# Fitting a nanobody to an acidic, tyrosine-bearing face of a bacterial FCP1 homology domain protein

The target is an FCP1 homology domain-containing protein from bacteria, and the sequence below may be one domain of it. The chosen site poses a mixed chemical problem. Two helical stretches present clusters of acidic side chains, which call for positive charge. Between them lie a helical tyrosine and a loop with a proline, a glutamine and another tyrosine, which offer flat or greasy surface and exposed backbone. A binder has to satisfy the charges without giving up close contact in the middle.

Nothing described here has been made or tested in a laboratory: structures and binding effects alike are computed predictions.

Target sequence: MPIANTVIFDLGGVLIDWNPEYLYRKIFSNDDDMRYFLENICTSAWNQEQDAGYPLTKATAELAFKYPQYDEEIKAYYGRWQEMFGGYNEECVSIFENLHQKQNCRLLALTNWSGETFHIAKNMYPFLNLFEGIVVSGDERIKKPDPRLYQILIDRYSIQPSKSIFIDDTKINVVVAVDLGFQAIHFLSANQLQEELQKWGLM

Starting nanobody sequence: QVQLVESGGGLVQAGGSLRLSCAASGSSSKFFSEGWYRQAPGKQRELVAAILSSGRTRYADSVKGRFTLSRDNAKNTVYLQMNSLKPEDTAVYYCNVLDGENYWGQGTQVTVSS

This is the structural model for those sequences.
């Protein structure tokens, strides 16, 4: 039976609490206006292009040209990015820190994130410095679930997928990790994560 | 569907005034934005003025202080009062409404002579 020697964390939705509504509830006076904007103007799909490496200034200018009535609101997305953080998941970060203190495994991250904004998270959350390495999709111009991003992680850090546990809150990202030979946890909660890591003898 | 009927364009001398009207008809649950755009020959269509459902208004810098956007809720009509008109205001003016989809009027010509 292989013993896991590496744990790979997702960041958003696992360790870090990020939500554009934290910013836009301050900008819009009612939920209908906020939801319209986030569902039709500064959409998840639009932000994911920047997670894949599209430049923030170009994305902002192009969208503001298309919707000039929302110019200020669009510019706030990356201009007030830090206001989209609600903090970190204290229970999950405690699990991560305990794994780091034991020094029984390597700790890496694979995150969908713009390379232009990731430094903001690193400045806000010192626990990110405990990772051996963080692969950021925007820096590689490829995002999960594209297998090529996982392969970059494997090659850069000499990962053996069969001895590595991949943790992600997004099901399709987990499915691709399994297809590549990783052991995987579809993250649902801190309690579930702790139970899964205990089964592997890491906790 | 939303249908937009524009009126009020025409020829005016510099320094004069015009009032554009846009009456909206058809079924819609909510307009998130209502306003006016313009397109001069050889130029791209540009925002002139908009009112968001929050009540916030936005004006192009070139028209601030001269143009005023207003709404008559009873008539479901948006007005653009254009004062102190200049030859560079000459354009086709388009009404625009956003209810999840963009709807455009057919345009009304405004010509400002020197």
């Amino acid at each position: 039976m292989p013993i896991a020697n590496t744990v790979i964390f997702d960041l958003g939705g696992v360790l870090i609490d990020w939500n554009p509504e934290y910013l836009y509830r301050k900008i819009f006076s009612n939920d209908d206006d906020m939801r319209y904007f986030l569902e039709n103007i500064c959409t998840s799909a639009w932000n994911q292009e920047q997670d894949a490496g599209y430049p923030l200034t170009k994305a902002t200018a192009e969208l503001a040209f298309k919707y000039p009535q929302y110019d200020e609101e669009i510019k706030a997305y990356y201009g007030r990015w830090q206001e989209m953080f609600g903090g970190y998941n204290e229970e999950c970060v405690s699990i991560f820190e305990n794994l780091h203190q034991k020094q029984n495994c390597r700790l890496l991250a694979l995150t969908n994130w713009s390379g232009e904004t990731f430094h903001i998270a690193k400045n806000m959350y010192p626990f990110l410095n405990l990772f051996e390495g963080i692969v950021v999709s925007g820096d590689e111009r490829i995002k999960k679930p594209d297998p090529r991003l996982y392969q970059i992680l494997i090659d850069r850090y000499s990962i053996q997928p069969s001895k590595s546990i991949f943790i992600d809150d997004t099901k399709i990202n987990v499915v691709v990790a399994v297809d590549l030979g990783f052991q995987a946890i579809h993250f649902l909660s801190a309690n579930q994560l702790q139970e899964e890591l205990q089964k592997w003898g890491l906790m | 569907q939303v249908q937009l009927v524009e009126s009020g364009g025409g020829l005016v001398q510099a320094g004069g005034s015009l009032r554009l009207s846009c009456a909206a008809s058809g079924s819609s649950s909510k307009f998130f934005s209502e306003g006016w755009y313009r397109q001069a020959p050889g130029k791209q269509r540009e925002l002139v003025a908009a009112i968001l459902s929050s009540g916030r208004t936005r004006y192009a810098d070139s028209v601030k202080g001269r143009f005023t956007l207003s709404r008559d809720n009873a008539k479901n009509t948006v007005y653009l009062q254009m004062n102190s008109l200049k030859p560079e205001d000459t354009a086709v003016y388009y009404c625009n409404v956003l209810d999840g989809e963009n709807y455009w009027g057919q345009g009304t010509q405004v010509t400002v002579s020197s």

Residues are numbered sequentially along each chain, not by an antibody scheme.

In the starting model, three regions of the nanobody share the work. In CDR1, Lys30 forms a salt bridge with target Asp33, and Phe32 lies against target Tyr36. In CDR2, Leu52 covers target Gln69 and Tyr70, Ser53 hydrogen-bonds to target Asp33, and Arg56 and Arg58 both form salt bridges with target Glu72 and Glu73. Arg58 also hydrogen-bonds to the backbone of Gln69. Framework residues Tyr37, Gln44 and Leu47 cover target Pro68 and Phe65, with Tyr37 also hydrogen-bonding to Gln69, while Leu98 in CDR3 adds contact with Tyr36.

Each mutant below is built on the current lead and compared with it. Its mutations are carried forward only if it scores above that lead.

## K30Y + F32M + S33M

This mutant changes three CDR1 residues. Lys30 holds target Asp33 through a salt bridge, Phe32 rests on target Tyr36, and Ser33 makes only slight contact with target Gln69.

The mutant is predicted to bind far worse, so the starting design remains the current lead. The model gives no reliable placement for the new side chains, so their contacts cannot be read. A likely contributor is the loss of positive charge at position 30, opposite an aspartate, but the three mutations are not separated.

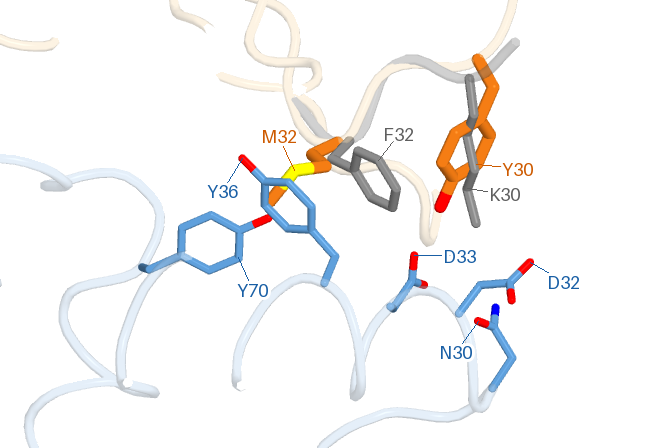
K30Y and F32M in CDR1, laid onto the earlier design's pose near target Asp32, Asp33 and Tyr36, with old side chains gray, new ones orange and target residues blue. Each close-up shows one of several predicted models, with close polar atoms joined by dashes; a bond that most other predictions lack is treated as absent in the text.

## F32Y + S54A + G100D

Here Phe32, against target Tyr36, becomes tyrosine. Ser54 in CDR2, which brushes target Asp33, becomes alanine, and Gly100 in CDR3, which brushes Tyr36, becomes aspartate.

The calculation strongly disfavors the combination, and the current lead stands. Again no trustworthy arrangement emerges. G100D brings a negative charge toward an acidic site, which may hurt, though nothing here isolates it from the other two mutations.

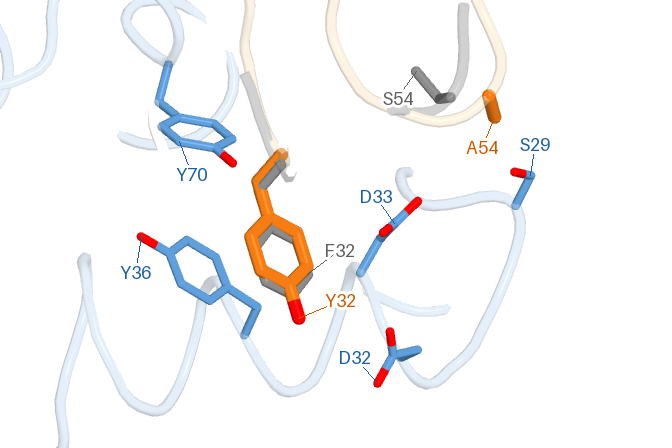
F32Y and S54A beside target Asp32, Asp33 and Tyr36.

## L52D + R56L + G100P

Two CDR2 anchors change together with CDR3. Leu52 covers target Gln69 and Tyr70, Arg56 pairs with target Glu72 and Glu73, and Gly100 has only a light touch on Tyr36.

This mutant scores far below the current lead, which is kept. Its interface cannot be modelled with confidence. The swaps remove a greasy side chain from one spot and a positive charge from another, and either loss could plausibly matter. The result cannot divide the blame, and G100P may also contribute.

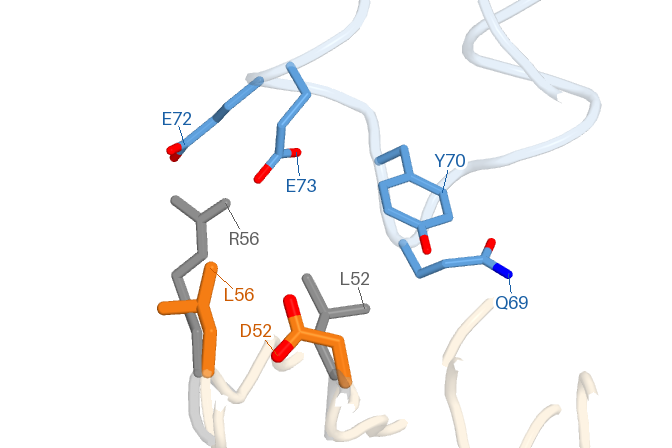
L52D and R56L laid onto the earlier design's pose, with target Gln69, Tyr70, Glu72 and Glu73.

## F32Y

Now the CDR1 mutation at position 32 is made alone. Phe32 lies against target Tyr36 and has no polar group to offer the neighboring aspartates.

F32Y is predicted to boost binding, and it becomes part of the new current lead. Tyr32 keeps the contact with Tyr36 and adds a hydrogen bond to target Asp32. Lys30 now forms salt bridges with both Asp32 and Asp33. The likely gain is a polar group added without giving up the aromatic ring. The earlier failure of F32Y with S54A and G100D therefore points to those partners, or to the combination.

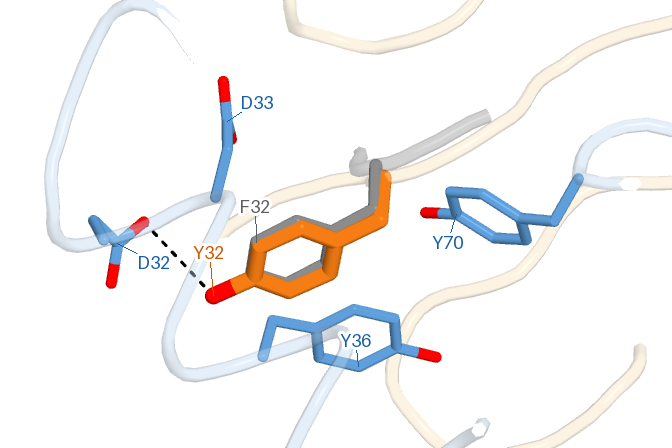
F32Y in CDR1, with target Asp32, Asp33, Tyr36 and Tyr70.

## A50P

Ala50 sits at the start of CDR2 and makes slight contact with target Gln69. This single mutation replaces it with proline.

The mutant is predicted to bind far worse and is not carried forward. Pro50 actually sits more fully against Gln69. Around it, Arg58 loses its hydrogen bond to the Gln69 backbone and its salt bridge with Glu73, but gains one with target Asp71, while Arg56 picks up a hydrogen bond to the Gln69 backbone. This exchange does not explain so large a drop. Proline's rigidity may strain the loop, but that is only a possibility.

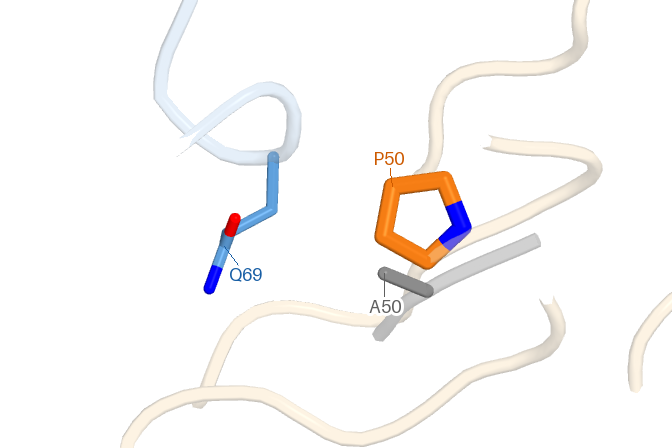
A50P at the start of CDR2, beside target Gln69.

## S33A + R58K + D99A

In the current lead, Ser33 rests on target Gln69. Arg58 hydrogen-bonds to the Gln69 backbone, lies against Glu72 and forms salt bridges with Glu72 and Glu73. Asp99 in CDR3 has no steady target contact.

The combination scores level with the current lead, so it is not adopted. Ala33 still rests on Gln69. Lys58 keeps the backbone hydrogen bond and the salt bridge with Glu73 but loses its contacts with Glu72. Ala99 touches nothing steadily, and Leu98 gains contact with target Tyr70. Retaining a positive charge at position 58 probably helps preserve the fit.

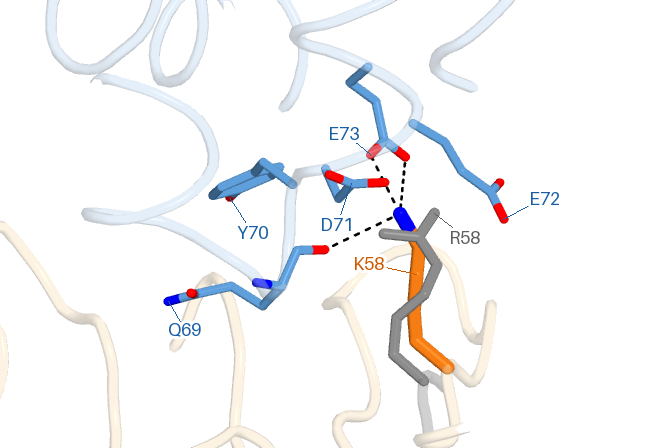
R58K in CDR2, with target Gln69, Tyr70, Asp71, Glu72 and Glu73.

## Y32W

This mutation swaps one aromatic side chain for a larger one. Tyr32 hydrogen-bonds to target Asp32 and lies against target Tyr36.

The calculation finds essentially no change, and the current lead keeps its tyrosine. Trp32 sits against both Asp32 and Tyr36, but the hydrogen bond is gone, and so is the salt bridge between Lys30 and Asp32. Tryptophan's larger surface may make up for the lost polar contacts.

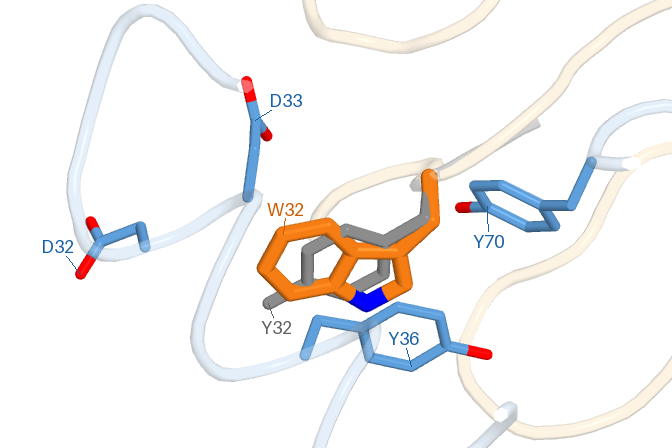
Y32W in CDR1, with target Asp32, Asp33, Tyr36 and Tyr70.

## Y32Q

The same position now receives a side chain that is polar but not aromatic. As before, Tyr32 contributes a hydrogen bond to target Asp32 and contact with Tyr36.

Y32Q is predicted to diminish binding severely, and the current lead is unchanged. Gln32 still touches Tyr36 but does not hydrogen-bond to Asp32, and Lys30 loses its salt bridges with both Asp32 and Asp33. Polarity alone seems a poor substitute for a polar aromatic ring here.

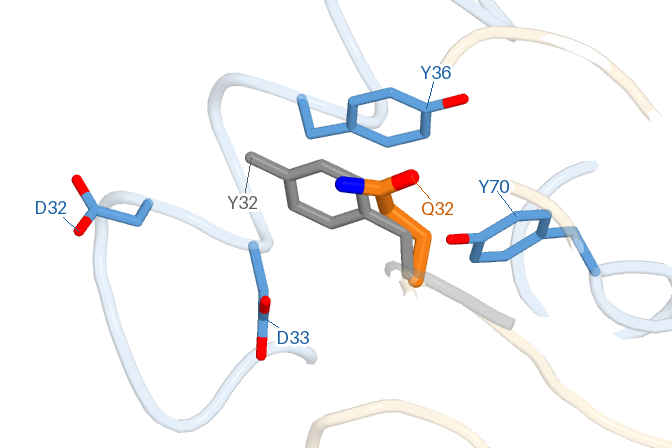
Y32Q in CDR1, with target Asp32, Asp33, Tyr36 and Tyr70.

## Y32F + R56Y + G100R

Tyr32 would lose its hydroxyl, and with it the hydrogen bond to target Asp32. Arg56, paired with target Glu72 and Glu73, becomes tyrosine. Gly100, lightly touching Tyr36, becomes arginine.

The mutant scores far below the current lead and is dropped. The model cannot place the altered interface reliably. Removing the charge at position 56, opposite two glutamates, is a plausible cause, but the effects of the three mutations cannot be told apart.

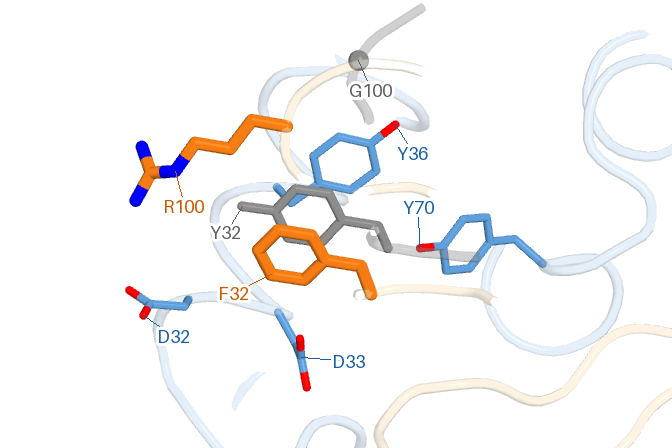
Y32F and G100R, with target Asp32, Asp33, Tyr36 and Tyr70.

## S33Y + S54F + R58E

Two small serines become large aromatics: Ser33, resting on target Gln69, and Ser54, brushing target Asp33. Meanwhile Arg58, with its salt bridges to Glu72 and Glu73 and its hydrogen bond to the Gln69 backbone, becomes glutamate.

The combination is strongly disfavored by the calculation, leaving the current lead in place. No dependable set of contacts results. R58E reverses the charge facing two glutamates, so repulsion is a likely factor, although the bulky replacements may also do harm.

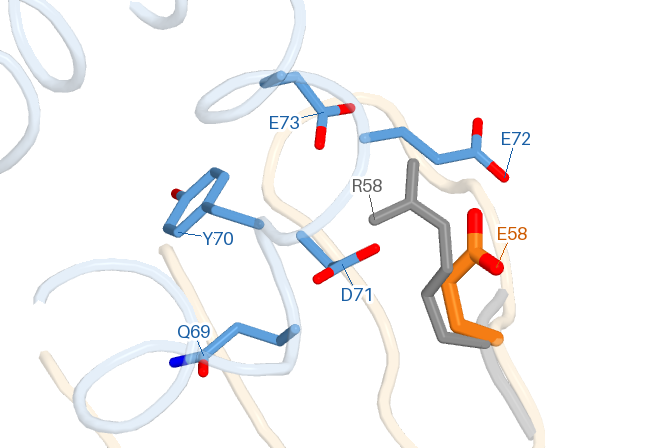
R58E laid onto the earlier design's pose, with target Gln69, Tyr70, Asp71, Glu72 and Glu73.

## Y32K

Position 32 next receives a positive charge, in a region where the target presents Asp32 and Asp33. The residue replaced, Tyr32, hydrogen-bonds to Asp32 and lies against Tyr36.

Y32K is predicted to bind worse, and it is not carried forward. Lys32 does form a salt bridge with Asp33 and keeps contact with Tyr36, while Leu98 gains contact with Tyr70. But Lys30 loses both of its salt bridges. The new lysine probably competes with Lys30 for the same acidic patch instead of adding to it.

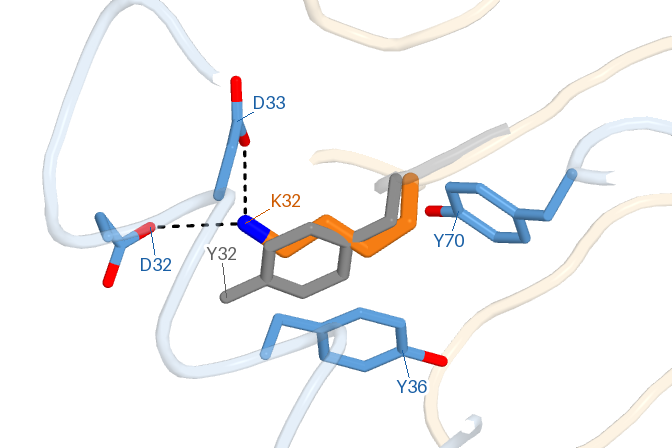
Y32K in CDR1, with target Asp32, Asp33, Tyr36 and Tyr70.

## Y32I + L52Y + R58G

This mutant changes three contact residues at once: Tyr32 beside target Asp32 and Tyr36, Leu52 over target Gln69 and Tyr70, and Arg58 at Gln69, Glu72 and Glu73.

It is predicted to bind far worse than the current lead, which remains. The model offers no confident view of the new contacts. Glycine at position 58 removes the whole charged side chain, a likely loss beside two glutamates, but the other changes may weigh just as much.

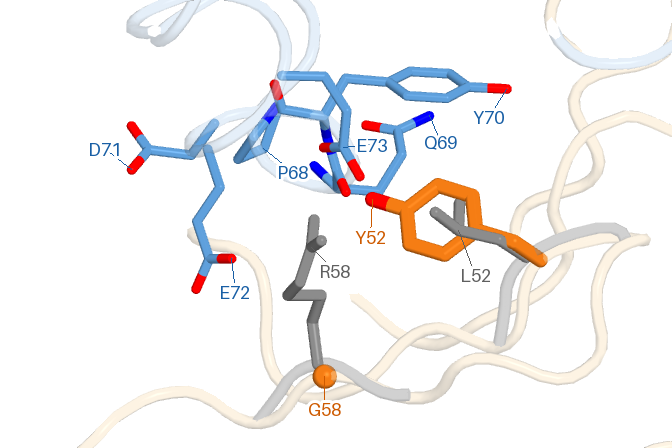
L52Y and R58G laid onto the earlier design's pose, with target Gln69, Tyr70, Glu72 and Glu73.

## K30R + Y32H + R56K

Two of these mutations retain positive charge. Lys30 bridges to target Asp32 and Asp33, and Arg56 to Glu72 and Glu73. The third replaces Tyr32, with its hydrogen bond to Asp32 and contact with Tyr36, by histidine.

The mutant scores below the current lead and is set aside. Arg30 makes no steady contact with the target, His32 keeps only Tyr36, and Lys56 keeps only the salt bridge with Glu72. The thinner set of charged and polar contacts fits the weaker prediction, without showing which mutation is responsible.

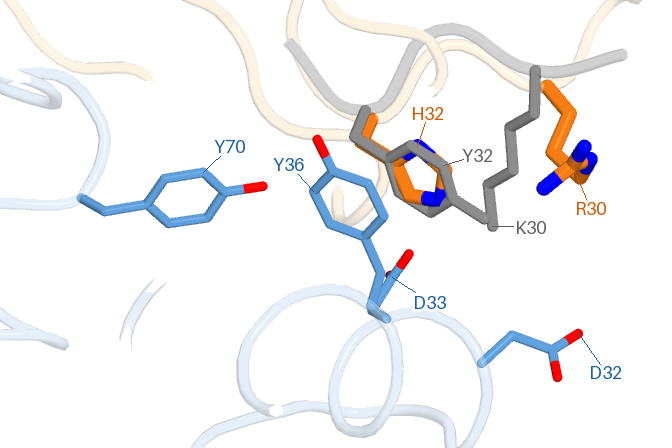
K30R and Y32H in CDR1, with target Asp32, Asp33, Tyr36 and Tyr70.

## K30R + S33A + G100K

K30R returns with different partners. Lys30 bridges to target Asp32 and Asp33, Ser33 rests on Gln69, and Gly100 brushes Tyr36.

This combination is disfavored, and the current lead holds. Arg30 maintains both salt bridges this time. Ala33 has only a slight touch on Gln69, Lys100 finds no steady partner, and the backbone of Asp99 hydrogen-bonds to Tyr36. With the main charged contacts intact, the visible changes do not clearly account for the loss.

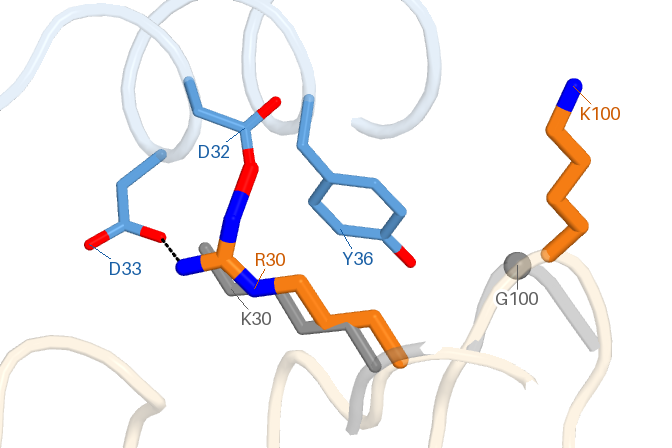
K30R and G100K, with target Asp32, Asp33 and Tyr36.

## S53N

Ser53 in CDR2 is a small residue that hydrogen-bonds to target Asp33. Here it alone changes, to asparagine, which is also polar but larger.

S53N is predicted to weaken binding drastically, so serine stays. The model settles on no reliable arrangement, and the contacts therefore cannot explain the drop. Since both side chains can hydrogen-bond, the extra size is the likelier problem.

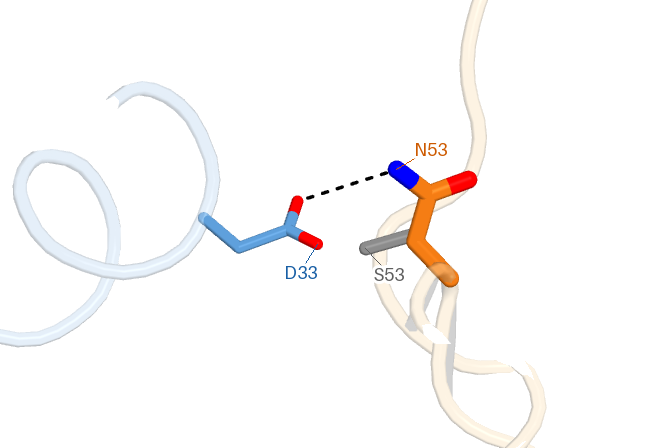
S53N in CDR2, beside target Asp33.

## Y32K + R58P + G100L

Y32K reappears, replacing the tyrosine beside target Asp32 and Tyr36. Arg58, which engages Gln69, Glu72 and Glu73, becomes proline, and Gly100, near Tyr36, becomes leucine.

The mutant scores far below the current lead and is rejected. Lys32 again bridges to Asp33 and touches Tyr36, while Lys30 again loses both salt bridges. Pro58 touches only Gln69, and Leu100 has no steady contact. Arg56 gains a hydrogen bond to the Gln69 backbone and contact with Glu72, and the Asp99 backbone hydrogen-bonds to Tyr36. These gains probably do not replace the charge lost at position 58, though the combination leaves that unproven.

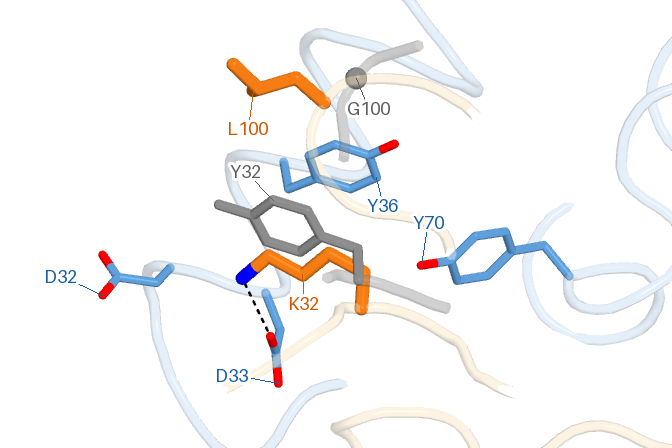
Y32K and G100L, with target Asp32, Asp33, Tyr36 and Tyr70.

## S33K + S54V + R56K

Ser33 rests on target Gln69, Ser54 brushes Asp33, and Arg56 bridges to Glu72 and Glu73. They become lysine, valine and lysine.

Binding is predicted to be far worse, and the current lead survives. The modelled nanobody moves to another part of the target. There, Lys33 forms a salt bridge with Asp179, Val54 lies against Pro147 and Arg148, and Lys56 hydrogen-bonds to the backbone of Leu180. The new lysine at position 33 may favor this shift by pairing with Asp179, but the mutations are not separated.

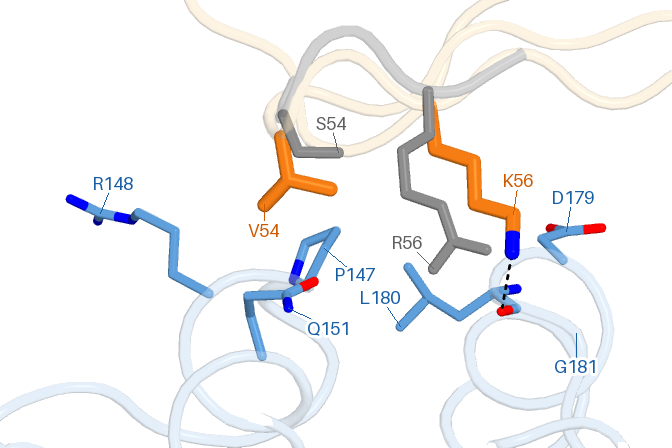
S54V and R56K in the new pose, with the old binder laid onto it and target Pro147, Arg148, Asp179 and Leu180 shown.

## R56K + D99A + N102E

Arg56 bridges to target Glu72 and Glu73. The two CDR3 residues, Asp99 and Asn102, have no steady contact with the target.

The calculation favors this mutant over the current lead, and all three mutations are carried forward. Lys56 keeps only the salt bridge with Glu73, Ala99 and Glu102 still touch nothing steadily, and Leu98 loses its contact with Tyr36. The contacts thin out, so they do not explain the gain, and no single mutation can be credited.

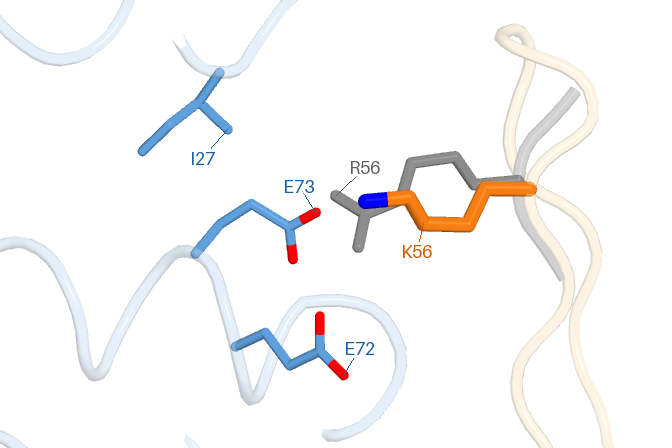
R56K in CDR2, with target Glu72 and Glu73.

## The design that leads at the end

The overall best design carries F32Y + R56K + D99A + N102E and is predicted to bind far better than the starting nanobody. Its interface is modelled with confidence.

Final nanobody sequence: QVQLVESGGGLVQAGGSLRLSCAASGSSSKFYSEGWYRQAPGKQRELVAAILSSGKTRYADSVKGRFTLSRDNAKNTVYLQMNSLKPEDTAVYYCNVLAGEEYWGQGTQVTVSS

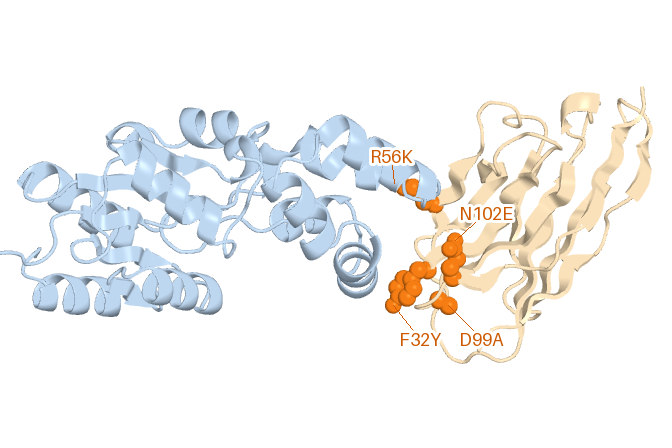
The whole final complex, with the target pale blue, the nanobody pale orange, and the side chains that differ from the start shown as orange spheres.

## What this target wants from a binder

The predictions favor matching the target's two acidic patches with separate positive charges while keeping an aromatic residue between the CDR1 charge and Tyr36.

Position 32 is the best-tested lesson. Tyrosine scores above phenylalanine and level with tryptophan, while glutamine and lysine do worse as single mutations. An aromatic side chain that also reaches Asp32 suits the spot. Nearby, a lysine at position 30 serves Asp32 and Asp33. Arginine can make the same salt bridges, but appears only in losing combinations.

On the other patch, positions 56 and 58 should stay positively charged. Lysine is tolerated at both in some combinations, whereas uncharged or acidic replacements appear only in mutants that fall far behind. Those mutants carry other mutations too, so this advice is well supported but not proven.

Leu52 is worth keeping over Gln69 and Tyr70, though its replacements were never tested alone. Ser53 should stay small and polar beside Asp33, and Ala50 should not become proline: both single mutations are predicted to be very costly. At position 33, alanine can be neutral, while larger side chains appear only in poor combinations. Gly100 is best left alone, since no mutant that changes it scores above its lead. Finally, D99A and N102E belong to the best design without touching the target steadily, so they are better kept as a set with R56K than read as separate rules.